Mutating a nanobody against a DUF1993 protein

A phenylalanine in a target loop, with arginines and an aspartate nearby, marks a site that mixes oily and charged surface. The target is a DUF1993 domain-containing protein from Gammaproteobacteria, and the binder is a nanobody.

Target sequence: MSSYDQVVTGFSRSLQNLAVVLNKADQHARANKYEMAALLDARLYPDMFPCKRQIQLATDFAKGSAGRLAGVEIPTWEDTENTCEELHARLKKAMAFLATLQPEQFADAATRAFEIKTPVGVFNFTGSTFVLQWAVPNFYFHVTTAYNVLRHNGVPIGKLDFLGNL

Starting nanobody: EVQLVESGGGLVQAGGSLRLSCAASGFTFGIDPMYWYRQAPGKEREWVAAISSSGSTKYADSVKGRFTISRDNSKNTVYLQMNSLKPEDTAVYYCNVEIDYYGLSERAYWGQGTQVTVSS

This is the structural model for those sequences.
């Protein structure tokens, strides 16, 4: 399985599924006569991130991972979304960016070396170790956490919504 | 160790102004979004304002046009300028940062809060 299949095809599919989950959350809030902001600002615990931030980070890991492996310039997006409509726009923008990438841009990605600089250290990867240890785990961490914040708060979603159409 | 220390709260008459400050330390300032929240007695904590790493701002509808969030990266400080204050703005105001360390963390930090009381 190529890195393109994982970080472009796989992530795009998961972001589309997350958009459906987000729409179900909005429908749930409307049906129960409370503000969607209550779901978007909800956290599993006070020192964890709210649902809206989990969605932002999911898009950041999709965009950033695919862009690094493809060797293209990675756009910078502001973390300012506060509404369901704004988060849908961000999901759409992330999928549109992934759609600009071509499989041949990933042909030598597995052996390409690069580093991730963080405030707590510098981490060195090949494309293969980056996908396995960093990109895929981080992306699904945030997608799953966004799902779980919504599910925990009573949104009527299940595993098939997360998996999408099989 | 991440620390956020709010200051500038106090008692003010309706229509007045206050400027809150949040002094930050223990992390790389300016790369993570920062927020102001507030909690009135007997109510849930609610989001008030956000500022992104590039300085883009957003506000809750209840404060839009009256409150301004800003940042001074040279002082590691976030501000909330509160104008045209109303009694319903009475709350404890909290500074918040959400640090992801570029994929190594998922941790939010809160200050101790500063009390704002708006008398009618």
């Amino acid at each position: 399985m190529s890195s393109y299949d994982q970080v472009v095809t796989g992530f795009s599919r998961s972001l589309q599924n997350l958009a459906v989950v987000l729409n179900k959350a909005d429908q749930h809030a409307r049906a129960n006569k409370y503000e969607m902001a209550a779901l978007l600002d909800a956290r599993l615990y006070p020192d964890m991130f709210p649902c809206k931030r989990q969605i932002q980070l999911a898009t950041d890991f999709a965009k950033g991972s695919a862009g690094r492996l493809a060797g293209v310039e990675i756009p910078t997006w502001e973390d300012t979304e506060n509404t369901c409509e704004e988060l849908h726009a961000r999901l759409k923008k992330a999928m549109a960016f992934l759609a600009t990438l071509q499989p041949e841009q990933f042909a030598d990605a597995a052996t390409r070396a690069f580093e991730i600089k963080t405030p707590v250290g510098v981490f060195n990867f090949t494309g293969s170790t980056f996908v396995l240890q960093w990109a895929v785990p981080n992306f699904y961490f945030h997608v799953t956490t966004a799902y779980n914040v919504l599910r925990h708060n009573g949104v009527p979603i299940g595993k098939l919504d997360f998996l999408g159409n099989l | 160790e991440v620390q956020l220390v709010e200051s500038g709260g106090g008692l003010v008459q309706a229509g007045g102004s206050l400027r809150l400050s949040c002094a930050a330390s223990g992390f790389t300032f300016g790369i993570d979004p920062m927020y102001w929240y507030r909690q009135a007695p007997g109510k849930e904590r609610e989001w008030v304002a956000a500022i992104s790493s590039s300085g883009s701002t957003k506000y809750a509808d209840s404060v839009k046009g009256r409150f301004t969030i800003s940042r001074d990266n040279s002082k590691n400080t976030v501000y909330l300028q509160m104008n045209s204050l109303k009694p319903e703005d009475t709350a404890v105001y909290y500074c918040n940062v959400e640090i992801d360390y570029y994929g190594l963390s998922e941790r939010a930090y809160w200050g101790q809060g500063t009390q704002v009381t708006v008398s009618s």

All structures and effects here are computed, and none has been confirmed by experiment. Residues are numbered sequentially along each chain, without an antibody numbering scheme. Each round mutates the best design so far, called the template.

Round 1. What follows from D32->T in the binder's CDR1, where the aspartate has no steady contact with the target?

Prediction: The mutation is expected to hurt badly, leaving no reliable binding pose. Contacts do not explain this, though D32 may help shape its loop.

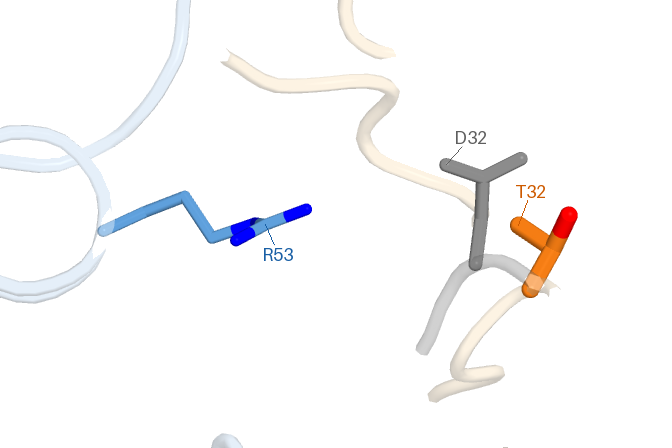
D32->T near target R53, with the old side chain gray, the new one orange and target residues blue. Dashes in these pictures mark polar contacts in a single prediction; the text goes by what most predictions agree on, which may be fewer bonds.

Round 2. Binder A108 in CDR3 rests against target D47, and their backbones share a hydrogen bond. What does A108->M do?

Prediction: The calculation strongly disfavors it and finds no convincing complex. Backbones this close probably leave little room for a longer side chain.

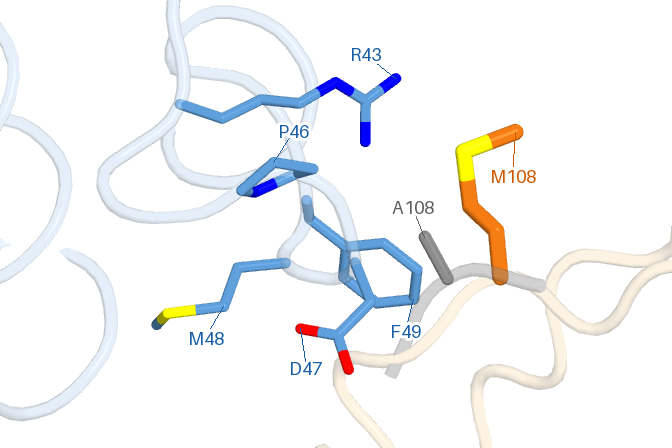
A108->M beside target P46, D47 and M48.

Round 3. Binder Y35 in CDR1 grazes target R53, while binder R107 in CDR3 forms a salt bridge with target D47. How do Y35->W and R107->V fare together?

Prediction: The variant is less likely to bind, by the model, and its placement is uncertain. Either the larger ring or the lost charge could be responsible.

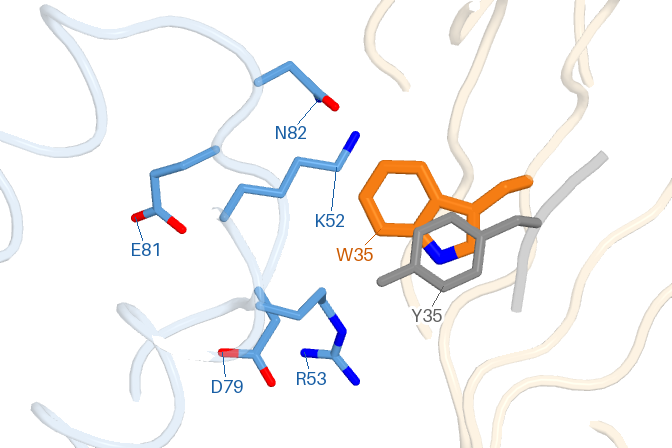
Y35->W with target K52, R53 and D79.

Round 4. Binder S56 in CDR2 lies against target E78. What is the effect of S56->I?

Prediction: This is expected to help, and I56 enters the template. Isoleucine still meets E78 and also reaches target T80, probably covering nonpolar atoms that serine leaves exposed.

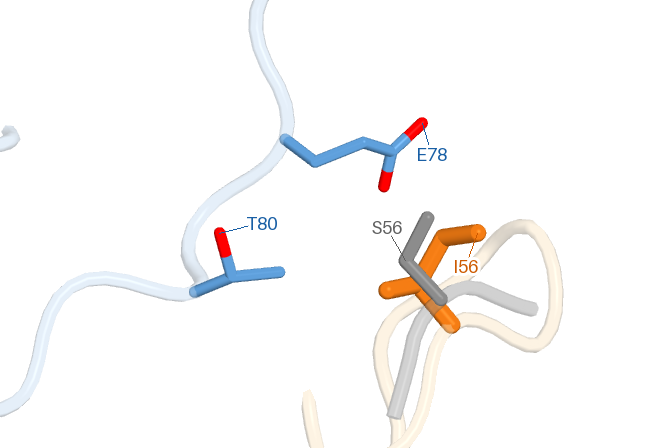
S56->I beside target E78 and T80.

Round 5. Binder I56 touches target E78 and T80, and binder R107 leans on target D47. What happens with I56->F and R107->Y?

Prediction: A weaker binder is expected, so the template stands. F56 keeps the same partners, but Y107 only brushes target D47 and F49. Binder P33, D100 and Y101 also lose touch with target R53, L57 and P119, respectively. Removing a positive charge beside D47 is a plausible cause, although neither mutation is tested alone.

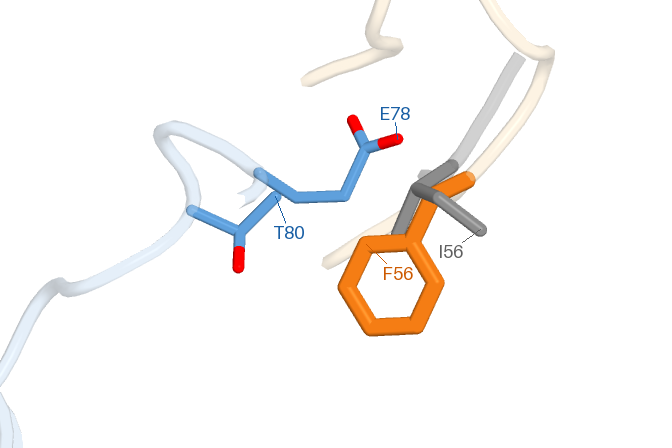
I56->F beside target E78 and T80.

Round 6. What about A108->P, at the binder alanine whose backbone pairs with target D47?

Prediction: It is predicted to destabilize the complex severely, and no dependable pose emerges. Proline lacks an amide hydrogen and restricts the backbone. Together with methionine, it suggests that this spot needs a small residue with an ordinary backbone.

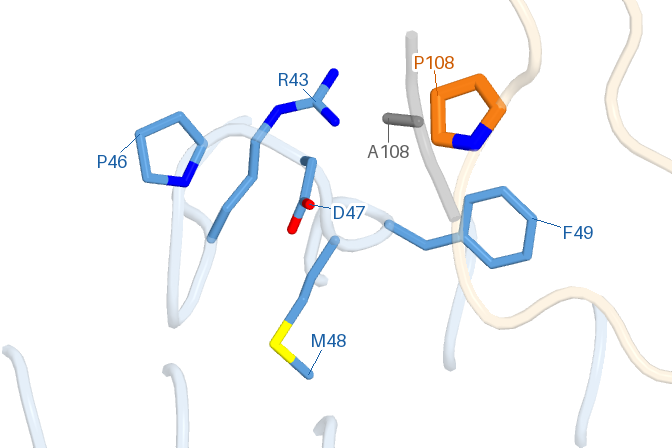
A108->P with target P46, D47 and F49.

Round 7. Binder E98 in CDR3 forms salt bridges with target R43 and R53 and sits against F49 and P50. Binder I56 contacts target E78 and T80. What do I56->V and E98->I do?

Prediction: The pair is heavily disfavored by the calculation, with no settled pose. Losing the charge at 98 seems more drastic than shortening residue 56, but this round cannot separate them.

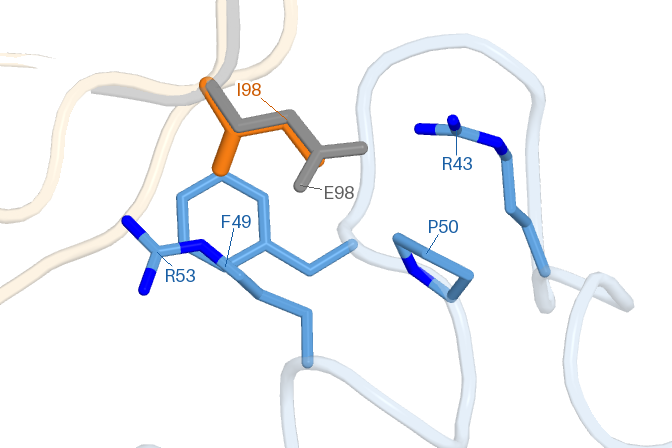
E98->I among target R43, F49, P50 and R53.

Round 8. How does E98->L fare alone, replacing the binder's partner for target R43 and R53?

Prediction: The variant is far less likely to bind, and the model cannot place it reliably. Leucine could suit target F49 and P50, but it presumably leaves the arginines without a countercharge.

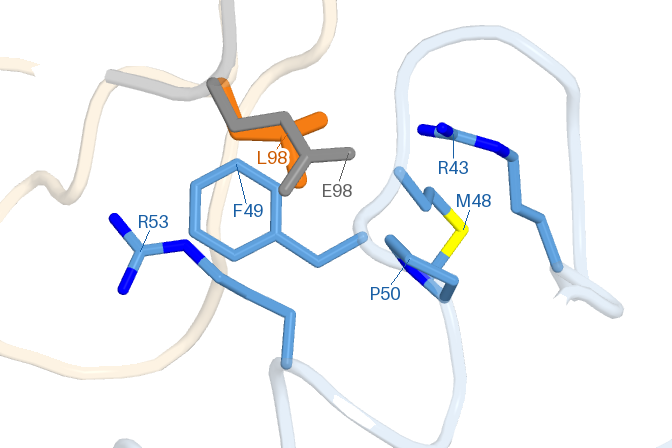
E98->L with target R43, F49 and R53.

Round 9. Aromatic rings can stack against arginine. What does E98->W do at that same charged contact?

Prediction: It is expected to hurt greatly, again giving no credible pose. Every replacement tried here removes the carboxylate, which points to negative charge as the likely requirement.

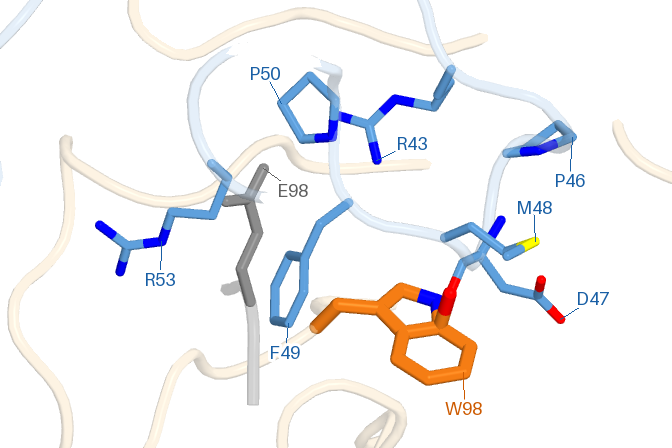
E98->W near target R43, F49, P50 and R53.

Round 10. Binder G103 in CDR3 hydrogen-bonds through its backbone to target N138, and binder I56 lies on target E78 and T80. What follows from I56->R and G103->D?

Prediction: A much weaker binder is expected, with no clear docking position. Aspartate may crowd the glycine's spot, though the arginine could also contribute.

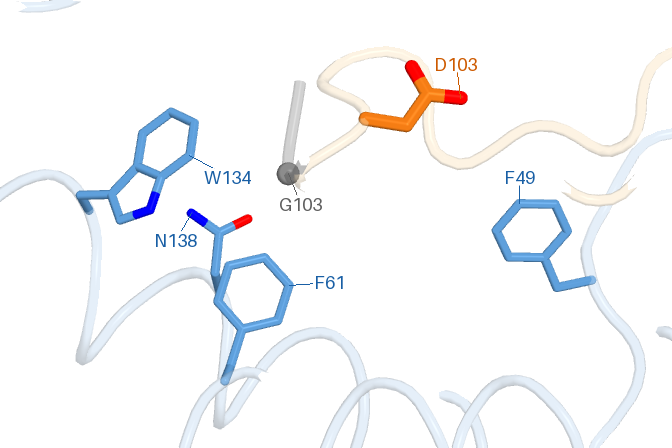
G103->D with target F61, W134 and N138.

Round 11. In the binder's CDR2, S52 hydrogen-bonds to target E78, while S53 has no lasting target contact. How do S52->V and S53->K fare?

Prediction: The calculation favors the pair, and both join the template. V52 trades the hydrogen bond for contact with target T80, K53 finds no steady partner, and binder D100 slips off target L57. Nonpolar packing may help, as may a positive charge near this acidic loop, but neither mutation can be credited alone.

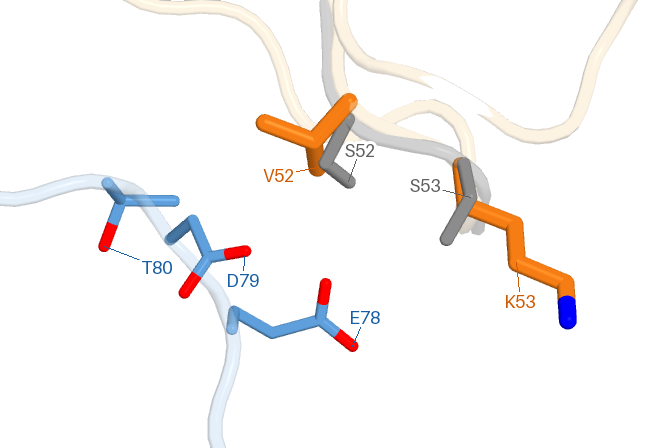
S52->V and S53->K near target E78, D79 and T80.

Round 12. In CDR3, binder N96 skims target R43. Binder E106 lies against target M48, F49 and F141, and hydrogen-bonds to Q54 and the F49 backbone. What do N96->F and E106->D do?

Prediction: They are predicted to destabilize the complex sharply, leaving the pose unresolved. Aspartate may be too short to reach the glutamate's partners, or phenylalanine may crowd R43.

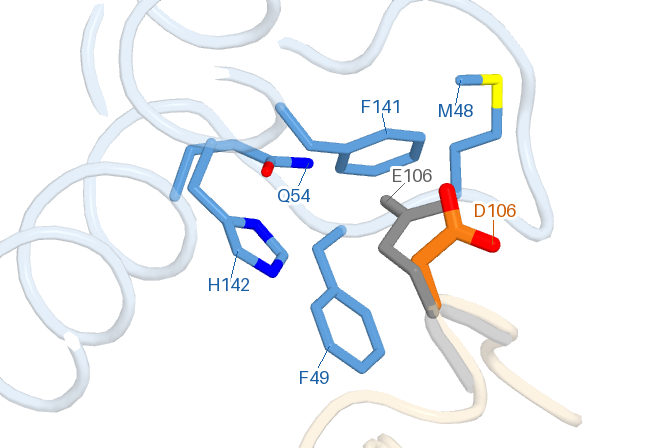
E106->D with target M48, F49, Q54 and F141.

Round 13. In the current template, binder G103 lightly touches target F61, W134 and N138. What is the effect of G103->L?

Prediction: By the model, binding is much less likely, and no trustworthy pose appears. Despite the aromatic neighbors, there may be no space for a side chain.

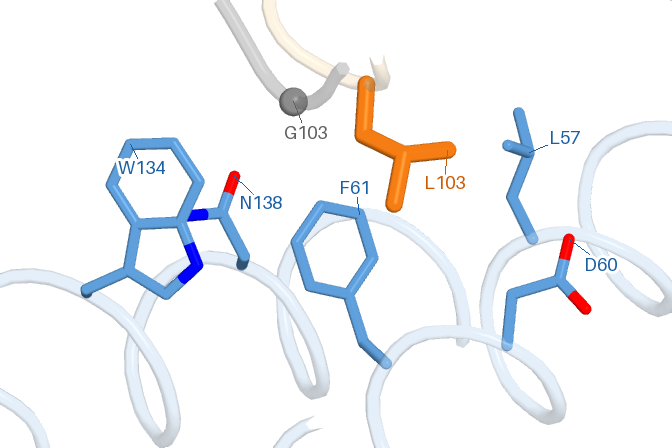
G103->L among target F61, W134 and N138.

Round 14. Target D60 also lies near that glycine. What does G103->R do?

Prediction: This too is strongly disfavored, with no well-defined complex. Acidic, nonpolar and basic replacements all fare poorly, suggesting that glycine's small size or backbone freedom is what matters.

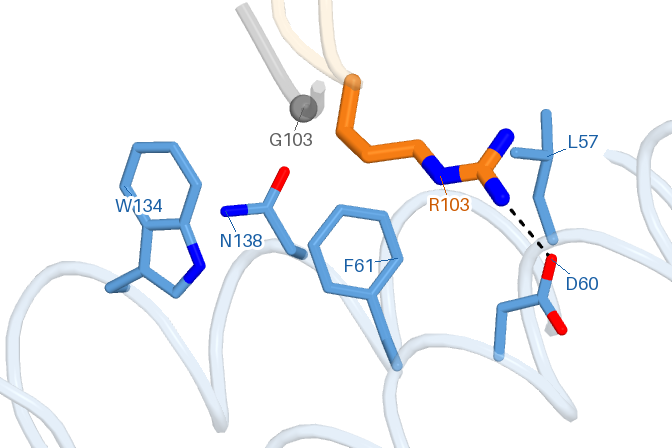
G103->R with target D60, F61, W134 and N138.

Round 15. Binder P33 in CDR1 touches target R53, and binder L104 in CDR3 nestles against target T118, F123 and W134. What happens with P33->F and L104->I?

Prediction: The pair is expected to hurt severely, and the nanobody has no assured placement. Removing proline could reshape CDR1, or isoleucine's earlier branch could spoil a close fit.

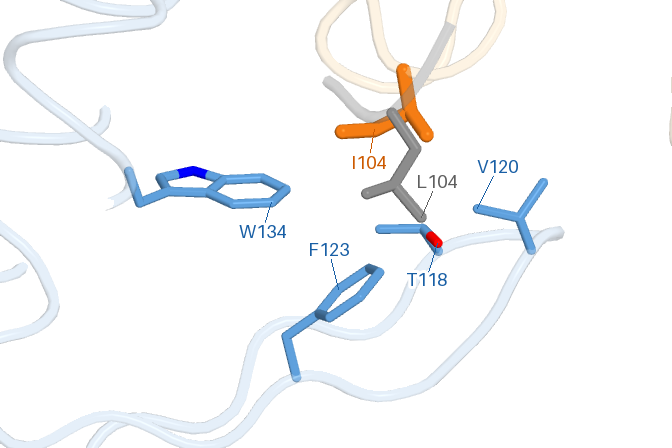
L104->I beside target T118, F123 and W134.

Round 16. Binder V52 contacts target T80, and binder D100 in CDR3 contacts target F49. How do V52->W and D100->Y fare?

Prediction: A stronger binder is expected, and both mutations are kept. W52 spreads across target E78, D79 and T80 and hydrogen-bonds to the D79 backbone. Y100 reaches target F49, L57 and F61, a hydrophobic patch that plausibly suits a ring better than a carboxylate. Binder K53 and S54 gain backbone hydrogen bonds to E78, and binder K58 bonds to the T80 backbone. Meanwhile, binder P33, I56 and Y102 release target R53, E78 and T118, respectively. Either ring, or both, may account for the gain.

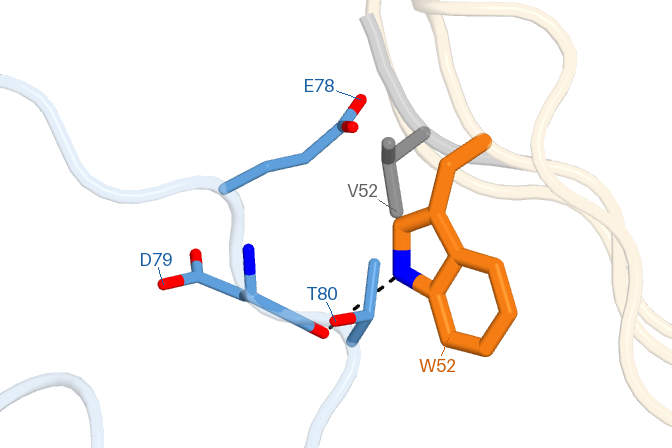
V52->W beside target E78, D79 and T80.

The best design overall carries S52->W, S53->K, S56->I and D100->Y. It is predicted to bind far better than the starting nanobody, with a confidently modelled interface.

Final sequence: EVQLVESGGGLVQAGGSLRLSCAASGFTFGIDPMYWYRQAPGKEREWVAAIWKSGITKYADSVKGRFTISRDNSKNTVYLQMNSLKPEDTAVYYCNVEIYYYGLSERAYWGQGTQVTVSS

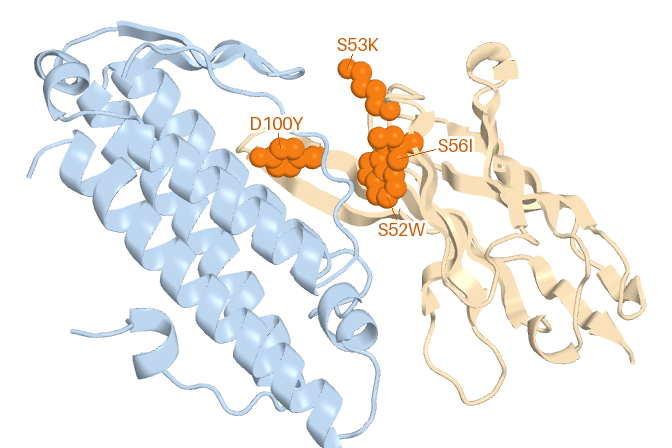
The whole final complex, with the target pale blue, the binder pale orange and side chains that differ from the start as orange spheres.

What does this target want from a binder? The predictions favor a CDR3 with glutamate at 98 between target R43 and R53, glycine at 103 beside target N138, and alanine at 108 against target D47. Single mutations support each of these choices. On less direct evidence, they favor keeping L104 against target F123 and W134, E106 beside target F49, and R107 paired with target D47. Binder Y102, never mutated, ends up against target F61, R68, I116 and W134, while framework Y37 and W110 hold target R43.

The predicted gains come with larger, less polar side chains: isoleucine at 56 and tryptophan at 52 over the target's E78 to T80 loop, and tyrosine at 100 on target F49, L57 and F61. Of these, only isoleucine is tested alone, and the role of K53 remains open. The calculations advise against removing the charge at 98, adding a side chain at 103, or placing bulk or proline at 108. They also favor leaving D32 in place, even without a steady target contact.